# Changing a nanobody against a Paenibacillus LSM domain-containing protein

Target, an LSM domain-containing protein from Paenibacillus: MEKQEIFMKGYINKVIKITFLDNLYVTGMYVDYYYSNNVIVLVPEDGHDDARLLIPLSAIKTIARWLH

Starting nanobody, numbered sequentially along the chain: EVQLVESGGGLVQPGGSLRLSCAASGFDIRDHSMYWVRQAPGKGLEWVATIYRFLGLTYYVDSVKGRFTISRDNAKKSLYLQMNSLRAEDTAVYYCARRGARFSSPSDLEGLFAYRGQGTLVTVSS

The two are predicted to dock like this:
């Protein structure tokens, strides 16, 4: 069986900054990862509690901790 | 309409304490991370403290860690900054702030804190 691992597991439940290929960015809490389509699930810093951003890895330039 | 109104500034001696308040209206402060930023005379904006909307997580600029405490009271729609052990270098206009855009340019610091009030002046002087 192939081992399935959460992408960047150490960042789960941390507030992160995702920079997109055009150098714009979003911040929020990394809450889940969908292996089937390589998607990060982010709860953004602003918005309603049930808001989610589904961000494919292919759109991402960099990921870092958001320490602001 | 989003409004943020800061209060509680004043003149204080070094080593003293102040508590800043921020009244928020036009949005639910539970839905947003909230920030304190400051601007010293002749200088740009400096981020001071964050209270994330995620279950009470807080973060501070290194120069105020252990001295300042950010908090909020969702029922009173208010954000607070308790400032202890004040120093001359803490002299500034203090703003409470909410982030401007969900997708922000890294070079747009004014856009990052576009929603802020008029500020409240803190002067730390002998």
């Amino acid at each position: 069986m192939e081992k399935q691992e959460i992408f960047m597991k150490g960042y789960i439940n941390k507030v992160i900054k995702i920079t997109f290929l055009d150098n714009l960015y979003v911040t929020g809490m990394y809450v889940d990862y969908y292996y089937s389509n390589n998607v990060i699930v982010l709860v953004p810093e602003d918005g309603h509690d049930d808001a989610r951003l589904l961000i494919p890895l292919s759109a991402i330039k960099t990921i870092a901790r958001w320490l602001h | 309409e989003v409004q943020l109104v800061e209060s509680g500034g004043g003149l204080v001696q070094p080593g003293g304490s102040l508590r800043l308040s921020c009244a928020a209206s036009g949005f639910d402060i539970r839905d947003h991370s909230m920030y304190w930023v400051r601007q010293a005379p002749g200088k740009g904006l400096e981020w001071v403290a964050t209270i994330y909307r995620f279950l009470g997580l807080t973060y501070y600029v290194d120069s105020v860690k252990g001295r300042f405490t950010i908090s909020r009271d969702n029922a009173k729609k208010s954000l607070y900054l308790q400032m202890n052990s004040l120093r001359a270098e803490d002299t500034a206009v203090y703003y409470c702030a909410r982030r401007g855009a969900r997708f922000s340019s890294p070079s747009d610091l004014e856009g990052l804190f576009a929603y802020r009030g008029q500020g409240t002046l803190v002067t730390v002087s002998s």

Every structure and effect on binding described here is a computer prediction rather than a measurement.

## Design 1: p.Ser105Arg

The starting nanobody is the first baseline, and its CDR3 residue Ser105 only grazes the target's Leu24 and Tyr25. What does a long, positively charged arginine do here?

Result: The modelled interaction gets stronger, and this design becomes the baseline. Arg105 also just grazes those residues, while the binder's Arg53 gains contact with the target's Asp46. The contacts at position 105 do not explain the gain.

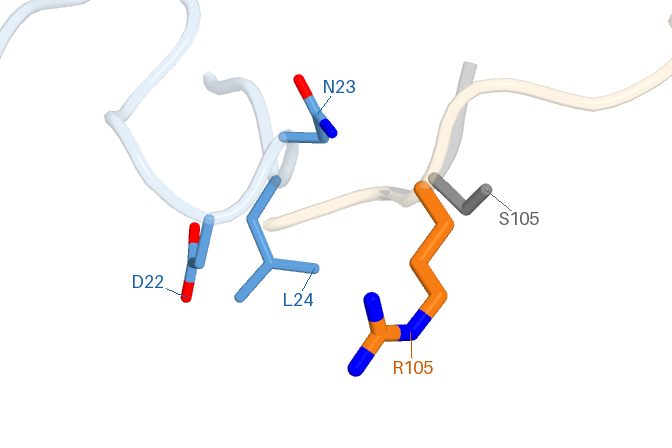
The p.Ser105Arg change, with the old side chain in gray, the new one in orange and target residues Asp22, Asn23 and Leu24 in blue. Each close-up shows one of several predicted models, with close polar atoms joined by dashes; only those that persist from model to model count as bonds in the text.

## Design 2: p.Phe54Ile/p.Tyr59Asn/p.Arg99Tyr

The binder's Phe54 covers the target's Val15, Gly28, Met29, Val43 and Glu45. Its Tyr59 rests on target Leu67 and His68, and its Arg99 hydrogen-bonds to target Thr27 and forms a salt bridge with Glu45. What if they become isoleucine, asparagine and tyrosine?

Result: The modelled interaction gets much weaker, so the baseline stays. No reliable pose emerges. Losing two aromatic contacts and a charge pair could all contribute, but this design cannot separate them.

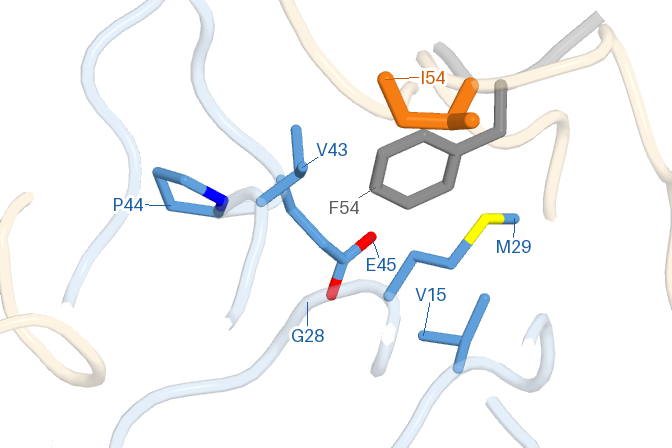
The p.Phe54Ile change, laid onto the baseline pose beside target Val15, Met29, Val43 and Glu45.

## Design 3: p.Ser33Asp

Ser33, in CDR1, sits against the target's Glu45 and hydrogen-bonds to it through both backbone and side chain. How does aspartate fare?

Result: The change is dropped, as the modelled interaction gets far weaker. The complex cannot be placed with confidence. Aspartate would put a negative charge beside Glu45 and remove a hydroxyl donor, both plausible penalties.

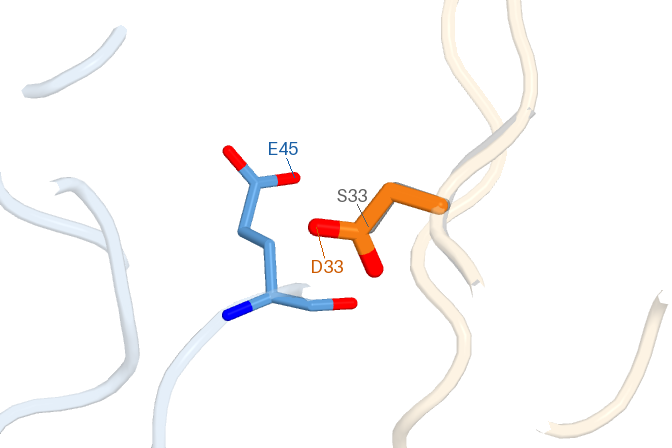
The p.Ser33Asp change, laid onto the baseline pose beside target Glu45.

## Design 4: p.Phe54Leu

The ring of Phe54, in CDR2, lies on the largely nonpolar target patch around Val15, Met29 and Val43. What happens with leucine, another hydrophobic residue?

Result: Leucine makes the modelled interaction weaker, and Phe54 stays. The new contacts are uncertain, but a broad, flat ring probably covers this patch better than a smaller, branched side chain.

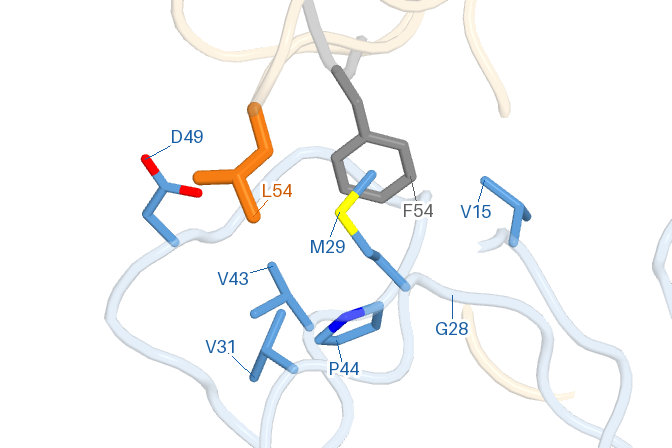
The p.Phe54Leu change, with target residues including Val15, Gly28, Met29 and Val43.

## Design 5: p.Arg99Ile

From CDR3, Arg99 hydrogen-bonds to the target's Thr27 and pairs with the charge of its Glu45. What follows when isoleucine takes its place?

Result: A much weaker modelled interaction follows, leaving the baseline as it is. There is no dependable pose to inspect. Isoleucine can make neither polar contact, which suggests that arginine's charge and reach matter; the tyrosine in design 2 also lacks that charge.

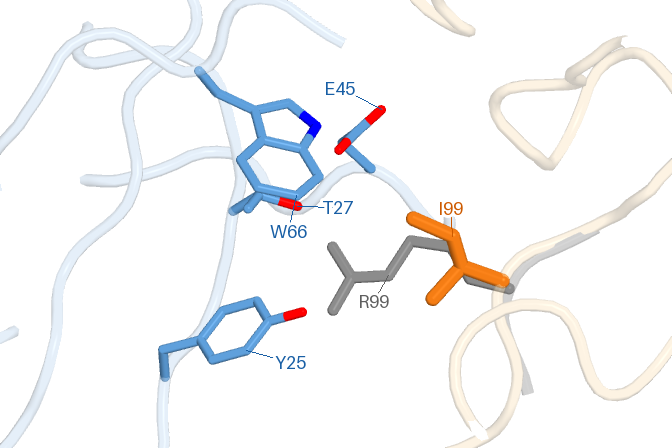
The p.Arg99Ile change, laid onto the baseline pose with target Tyr25, Thr27, Glu45 and Trp66.

## Design 6: p.Tyr59Trp

Tyr59, in CDR2, leans on Leu67 and His68 at the end of the target chain. How does the larger tryptophan compare?

Result: The modelled interaction gets far weaker, and tyrosine is retained. No trustworthy arrangement is predicted. Since the smaller asparagine also appears here in a weaker design, though with other changes, the site may favor tyrosine's particular size and shape.

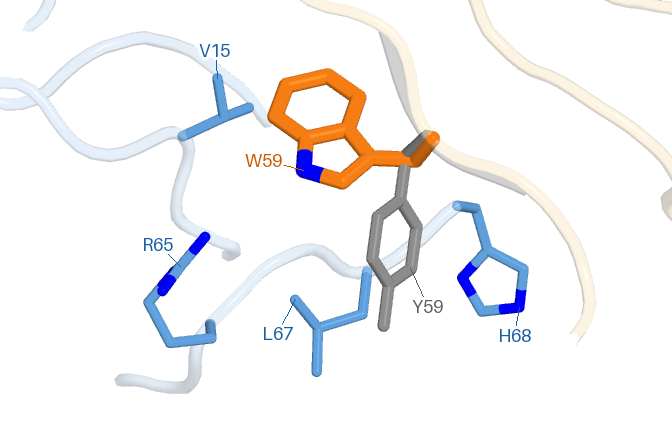
The p.Tyr59Trp change, laid onto the baseline pose with target Val15, Arg65, Leu67 and His68.

## Design 7: p.Ser33His

The binder's Ser33 holds the target's Glu45 through backbone and side-chain hydrogen bonds. What does histidine, a bulkier potential donor, do there?

Result: Histidine leaves the modelled interaction much weaker and is discarded. The pose is unresolved. With aspartate faring similarly, charge repulsion is unlikely to be the whole story: this position seems to need a small hydroxyl-bearing side chain.

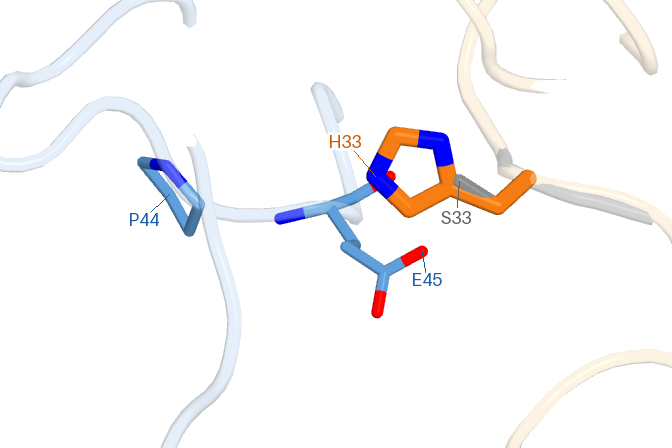
The p.Ser33His change, laid onto the baseline pose beside target Pro44 and Glu45.

## Design 8: p.Tyr52Lys

Tyr52, in CDR2, contacts the target's Val15, Glu45 and Trp66 and hydrogen-bonds to the backbone of its Trp66 and His68. What is the effect of lysine?

Result: The modelled interaction gets weaker, so Tyr52 remains. Lysine's contacts cannot be assigned reliably. Any attraction to Glu45 apparently falls short of replacing a rigid ring that both packs and positions a hydroxyl.

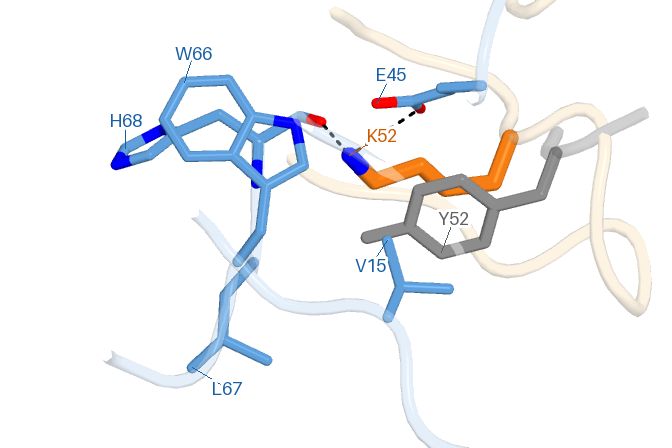
The p.Tyr52Lys change, with target Val15, Glu45, Trp66, Leu67 and His68.

## Design 9: p.Ser104Asn

Ser104, in CDR3, lies against Tyr25 on a target strand, their backbones joined by a hydrogen bond. How does asparagine perform?

Result: The modelled interaction gets much stronger, and Asn104 joins Arg105 in the baseline. Asparagine makes the same contacts as serine. Elsewhere, binder Tyr52 gains packing against target His68, and binder Arg102 loses its hydrogen bond to the backbone of target Asp46. These shifts do not readily explain so large a gain.

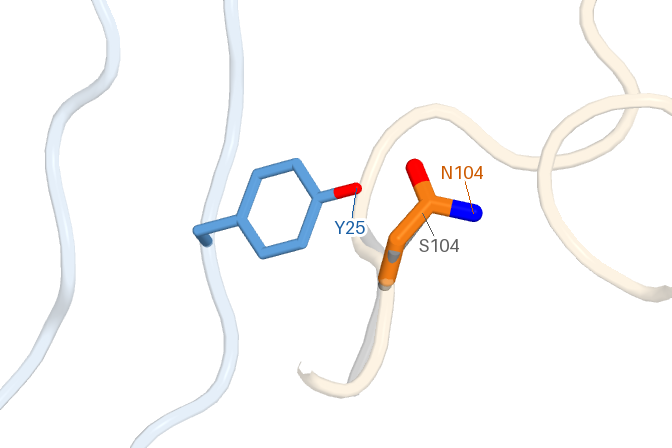
The p.Ser104Asn change, beside target Tyr25.

## Design 10: p.Asp31Tyr

In this baseline, Asp31 of CDR1 shares a backbone hydrogen bond with Gly47 in a target loop. What happens with tyrosine here?

Result: With tyrosine the modelled interaction gets far weaker, and Asp31 is kept. Tyr31 loses the hydrogen bond and only brushes the target's Glu45 and Gly47. The bulky ring may fit poorly against this loop.

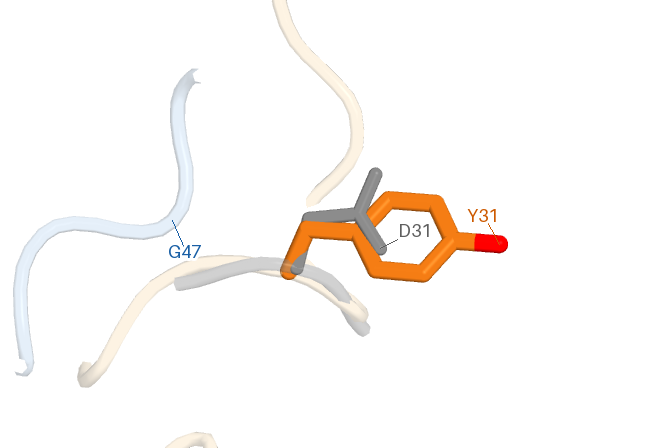
The p.Asp31Tyr change, beside target Gly47.

## Design 11: p.Thr50Ser/p.Tyr52Phe/p.Asn104Ser

In CDR2, Thr50 and Tyr52 both touch the target's His68 and hydrogen-bond to its backbone, and Tyr52 does the same with target Trp66. Binder Asn104 pairs with target Tyr25. What comes of trimming the first two and restoring serine at the third?

Result: The baseline holds, because the modelled interaction gets much weaker. Ser50 keeps its hydrogen bond but no longer packs against His68. Phe52 loses His68 packing and both bonds to the target backbone, while Ser104 still pairs with Tyr25. A looser hold on the target's tail may contribute, as may undoing design 9.

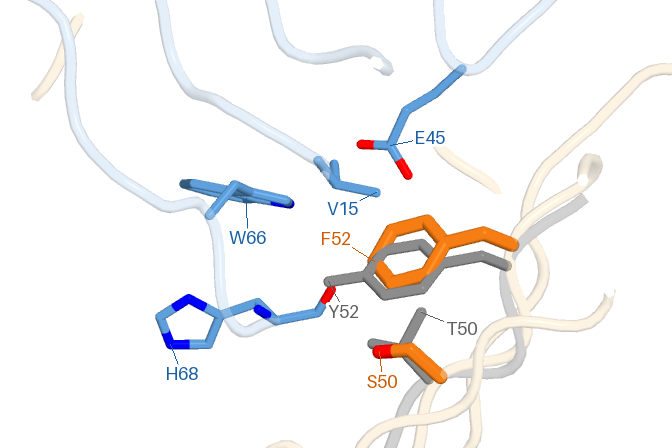
The p.Thr50Ser/p.Tyr52Phe changes, with target Val15, Glu45, Trp66 and His68.

## Design 12: p.His32Tyr/p.Asn104Ser/p.Pro106Ser

His32, in CDR1, rests on the target's Gly47 and His48. In CDR3, Asn104 pairs with target Tyr25 and Pro106 touches target Asn23. How do tyrosine and two serines fare in their places?

Result: Together they make the modelled interaction stronger, and all three enter the baseline alongside Arg105. Tyr32 lies against target Asp46, Ser104 keeps the Tyr25 pairing, and the backbone of Ser106 hydrogen-bonds to Tyr25. The binder's Asp31, Ser33 and Arg102 gain contacts with target His48, Glu45 and Asp46 respectively, though its Tyr52 stops packing against His68. Closer engagement of the target's acidic loop may outweigh giving up Asn104, but no single change can be credited.

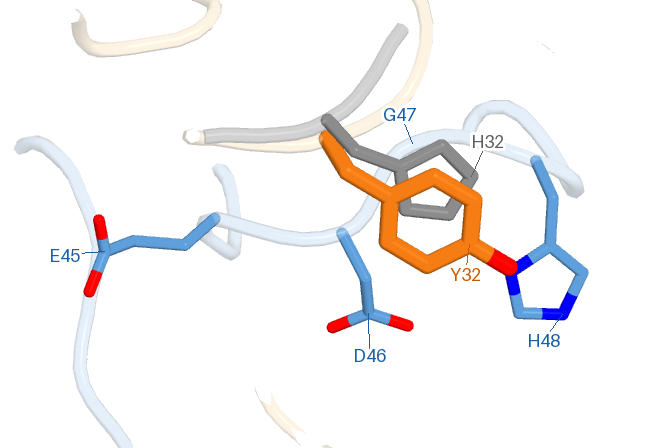
The p.His32Tyr change, with target Glu45, Asp46, Gly47 and His48.

## Design 13: p.Asp28Thr/p.Asp31Tyr/p.Tyr52Phe

In CDR1, Asp28 has no lasting target contact, while Asp31 touches target Gly47 and His48. Binder Tyr52 hydrogen-bonds to the target backbone at Trp66 and His68. What do threonine, tyrosine and phenylalanine do together?

Result: The modelled interaction gets weaker, and none is adopted. Thr28 still has no steady partner, and Tyr31 preserves aspartate's contacts. Phe52 keeps its packing but loses the hydrogen bonds, and binder Arg53 loses its bond to the backbone of target Glu45. The missing hydroxyl is a plausible cause, though it is not isolated.

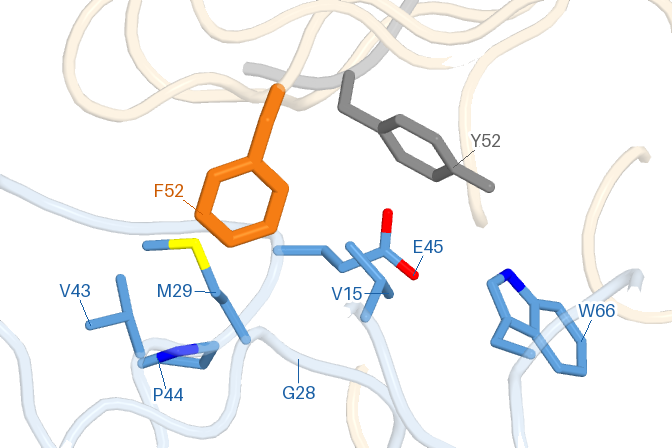
The p.Tyr52Phe change, with target residues including Val15, Glu45 and Trp66.

## Design 14: p.Asp31Tyr

The binder's Asp31 now nestles against target Gly47 and His48, besides making its backbone hydrogen bond to Gly47. What does tyrosine alone do on this baseline?

Result: It gives a weaker modelled interaction and is set aside. Tyr31 keeps the Gly47 contacts but loses His48. The penalty is smaller than in design 10, yet both suggest that aspartate fits this loop better than a large ring.

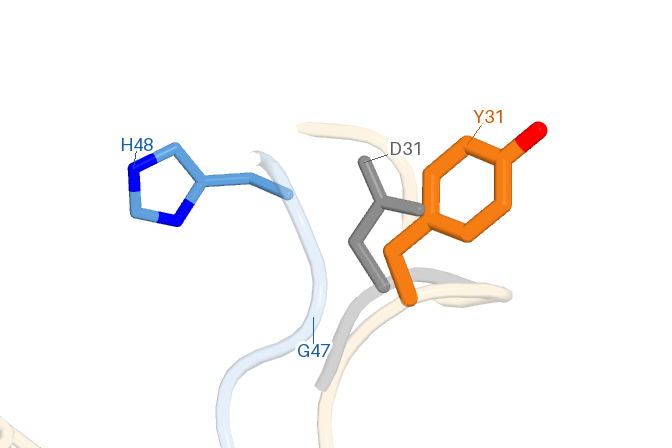
The p.Asp31Tyr change, with target Gly47 and His48.

## Design 15: p.Arg105Gly

In the current baseline, the binder's Arg105 forms a salt bridge with target Asp22, hydrogen-bonds to that residue's backbone and lies along target Leu24. What if its side chain is removed?

Result: The modelled interaction gets weaker, so Arg105 stays. Gly105 merely skims the target's Asn23 and Leu24. The lost charge pair and packing probably account for this, and glycine may also loosen CDR3.

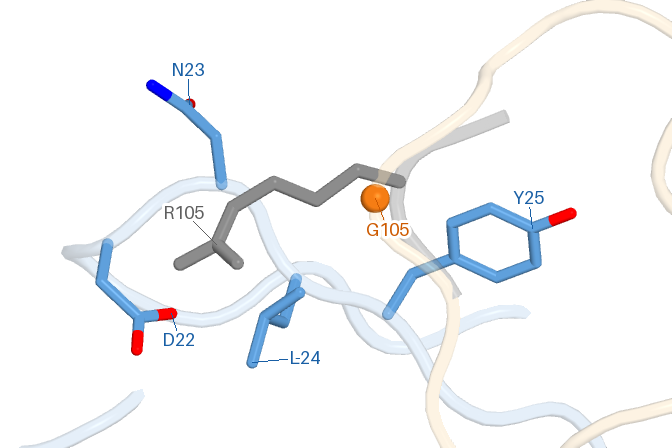
The p.Arg105Gly change, with target Asp22, Asn23, Leu24 and Tyr25.

## Design 16: p.Arg53Lys

Arg53, in CDR2, hydrogen-bonds to the target backbone at Pro44 and Glu45 and stretches along Glu45, Asp46 and Gly47. How does lysine, with the same charge, compare?

Result: Lysine makes the modelled interaction much weaker and is not carried forward. It keeps only the Pro44 bond and Glu45 packing, and binder Arg102 loses a salt bridge to target Asp49. Charge alone seems insufficient: arginine's flat guanidinium group can bridge neighboring backbone carbonyls more readily than a single amine.

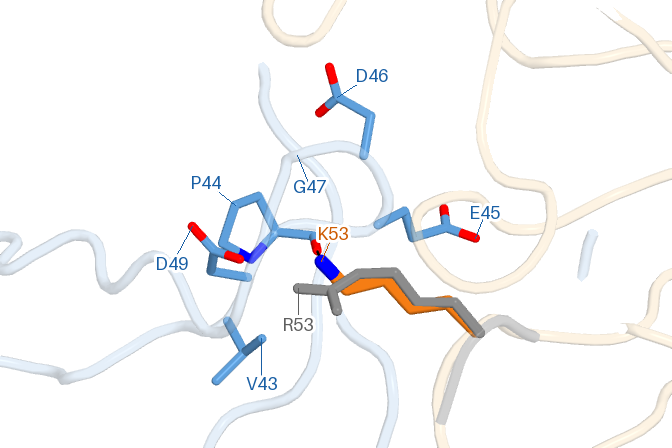
The p.Arg53Lys change, with target residues including Pro44, Glu45, Asp46 and Gly47.

## Design 17: p.Tyr52Phe/p.Phe54Leu/p.Phe113Leu

The binder's Tyr52 bonds to the backbone of target Trp66 and His68, its Phe54 covers the target's nonpolar patch, and its CDR3 residue Phe113 has no steady target contact. What happens with phenylalanine at the first position and leucine at the others?

Result: The modelled interaction gets weaker, and the baseline stands. Phe52 takes over the patch, while Leu54 meets target Asp49. Binder Tyr35 and Trp47 gain contact with target Leu67, but binder Thr50 lets go of His68, and Arg53 trades its bond to the Glu45 backbone for one to Asp46. The interface appears to shift into a less favorable arrangement, for which no one change can be blamed.

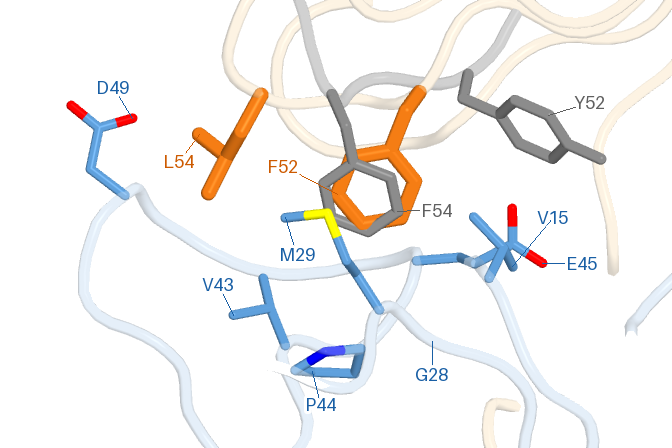
The p.Tyr52Phe/p.Phe54Leu changes, with target residues including Val15, Met29, Val43 and Asp49.

## The sequence carried forward

Design 12 is the best overall, differing from the start by p.His32Tyr/p.Ser105Arg/p.Pro106Ser. Its modelled interaction is much stronger than the starting nanobody's, and its interface is predicted with moderate confidence.

Final nanobody: EVQLVESGGGLVQPGGSLRLSCAASGFDIRDYSMYWVRQAPGKGLEWVATIYRFLGLTYYVDSVKGRFTISRDNAKKSLYLQMNSLRAEDTAVYYCARRGARFSRSSDLEGLFAYRGQGTLVTVSS

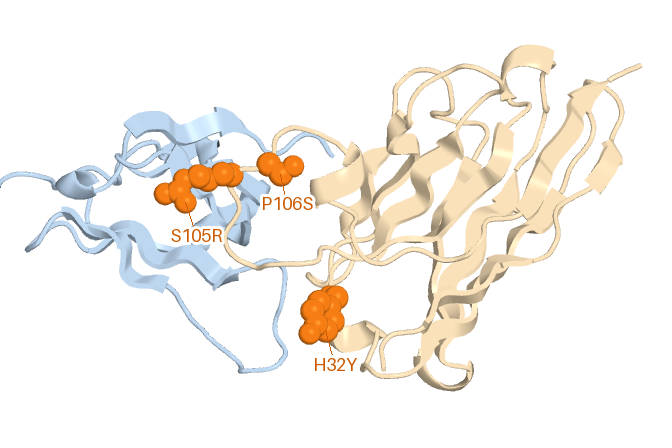
The whole final complex, with the target in pale blue, the binder in pale orange and side chains that differ from the start as orange spheres.

## What this target wants from a binder

The predictions favor a polar network around the target's Glu45 and its acidic loop. The binder supplies a small hydroxyl at Ser33, a compact Asp31, and arginines at 53 and 99. Its Tyr35 and Arg102 also engage this loop, though neither is varied.

In CDR2, the predictions favor specific aromatics: Phe54 on the nonpolar patch, and Tyr52 and Tyr59 at the target's tail, alongside Thr50. In CDR3, they favor Arg105 near target Asp22 and preserve backbone pairing with target Tyr25. Binder Tyr32 and Ser106 are supported only as a set with Ser104; Asn104 helps greatly on an earlier baseline but is untested with them.

On the binder, the predictions argue against acid or bulk at 33, tyrosine at 31, lysine at 52 or 53, aliphatic replacements at 54, tryptophan at 59, and removing arginine from 99 or 105. Phenylalanine at 52 also warrants caution, since every combination containing it has a weaker modelled interaction.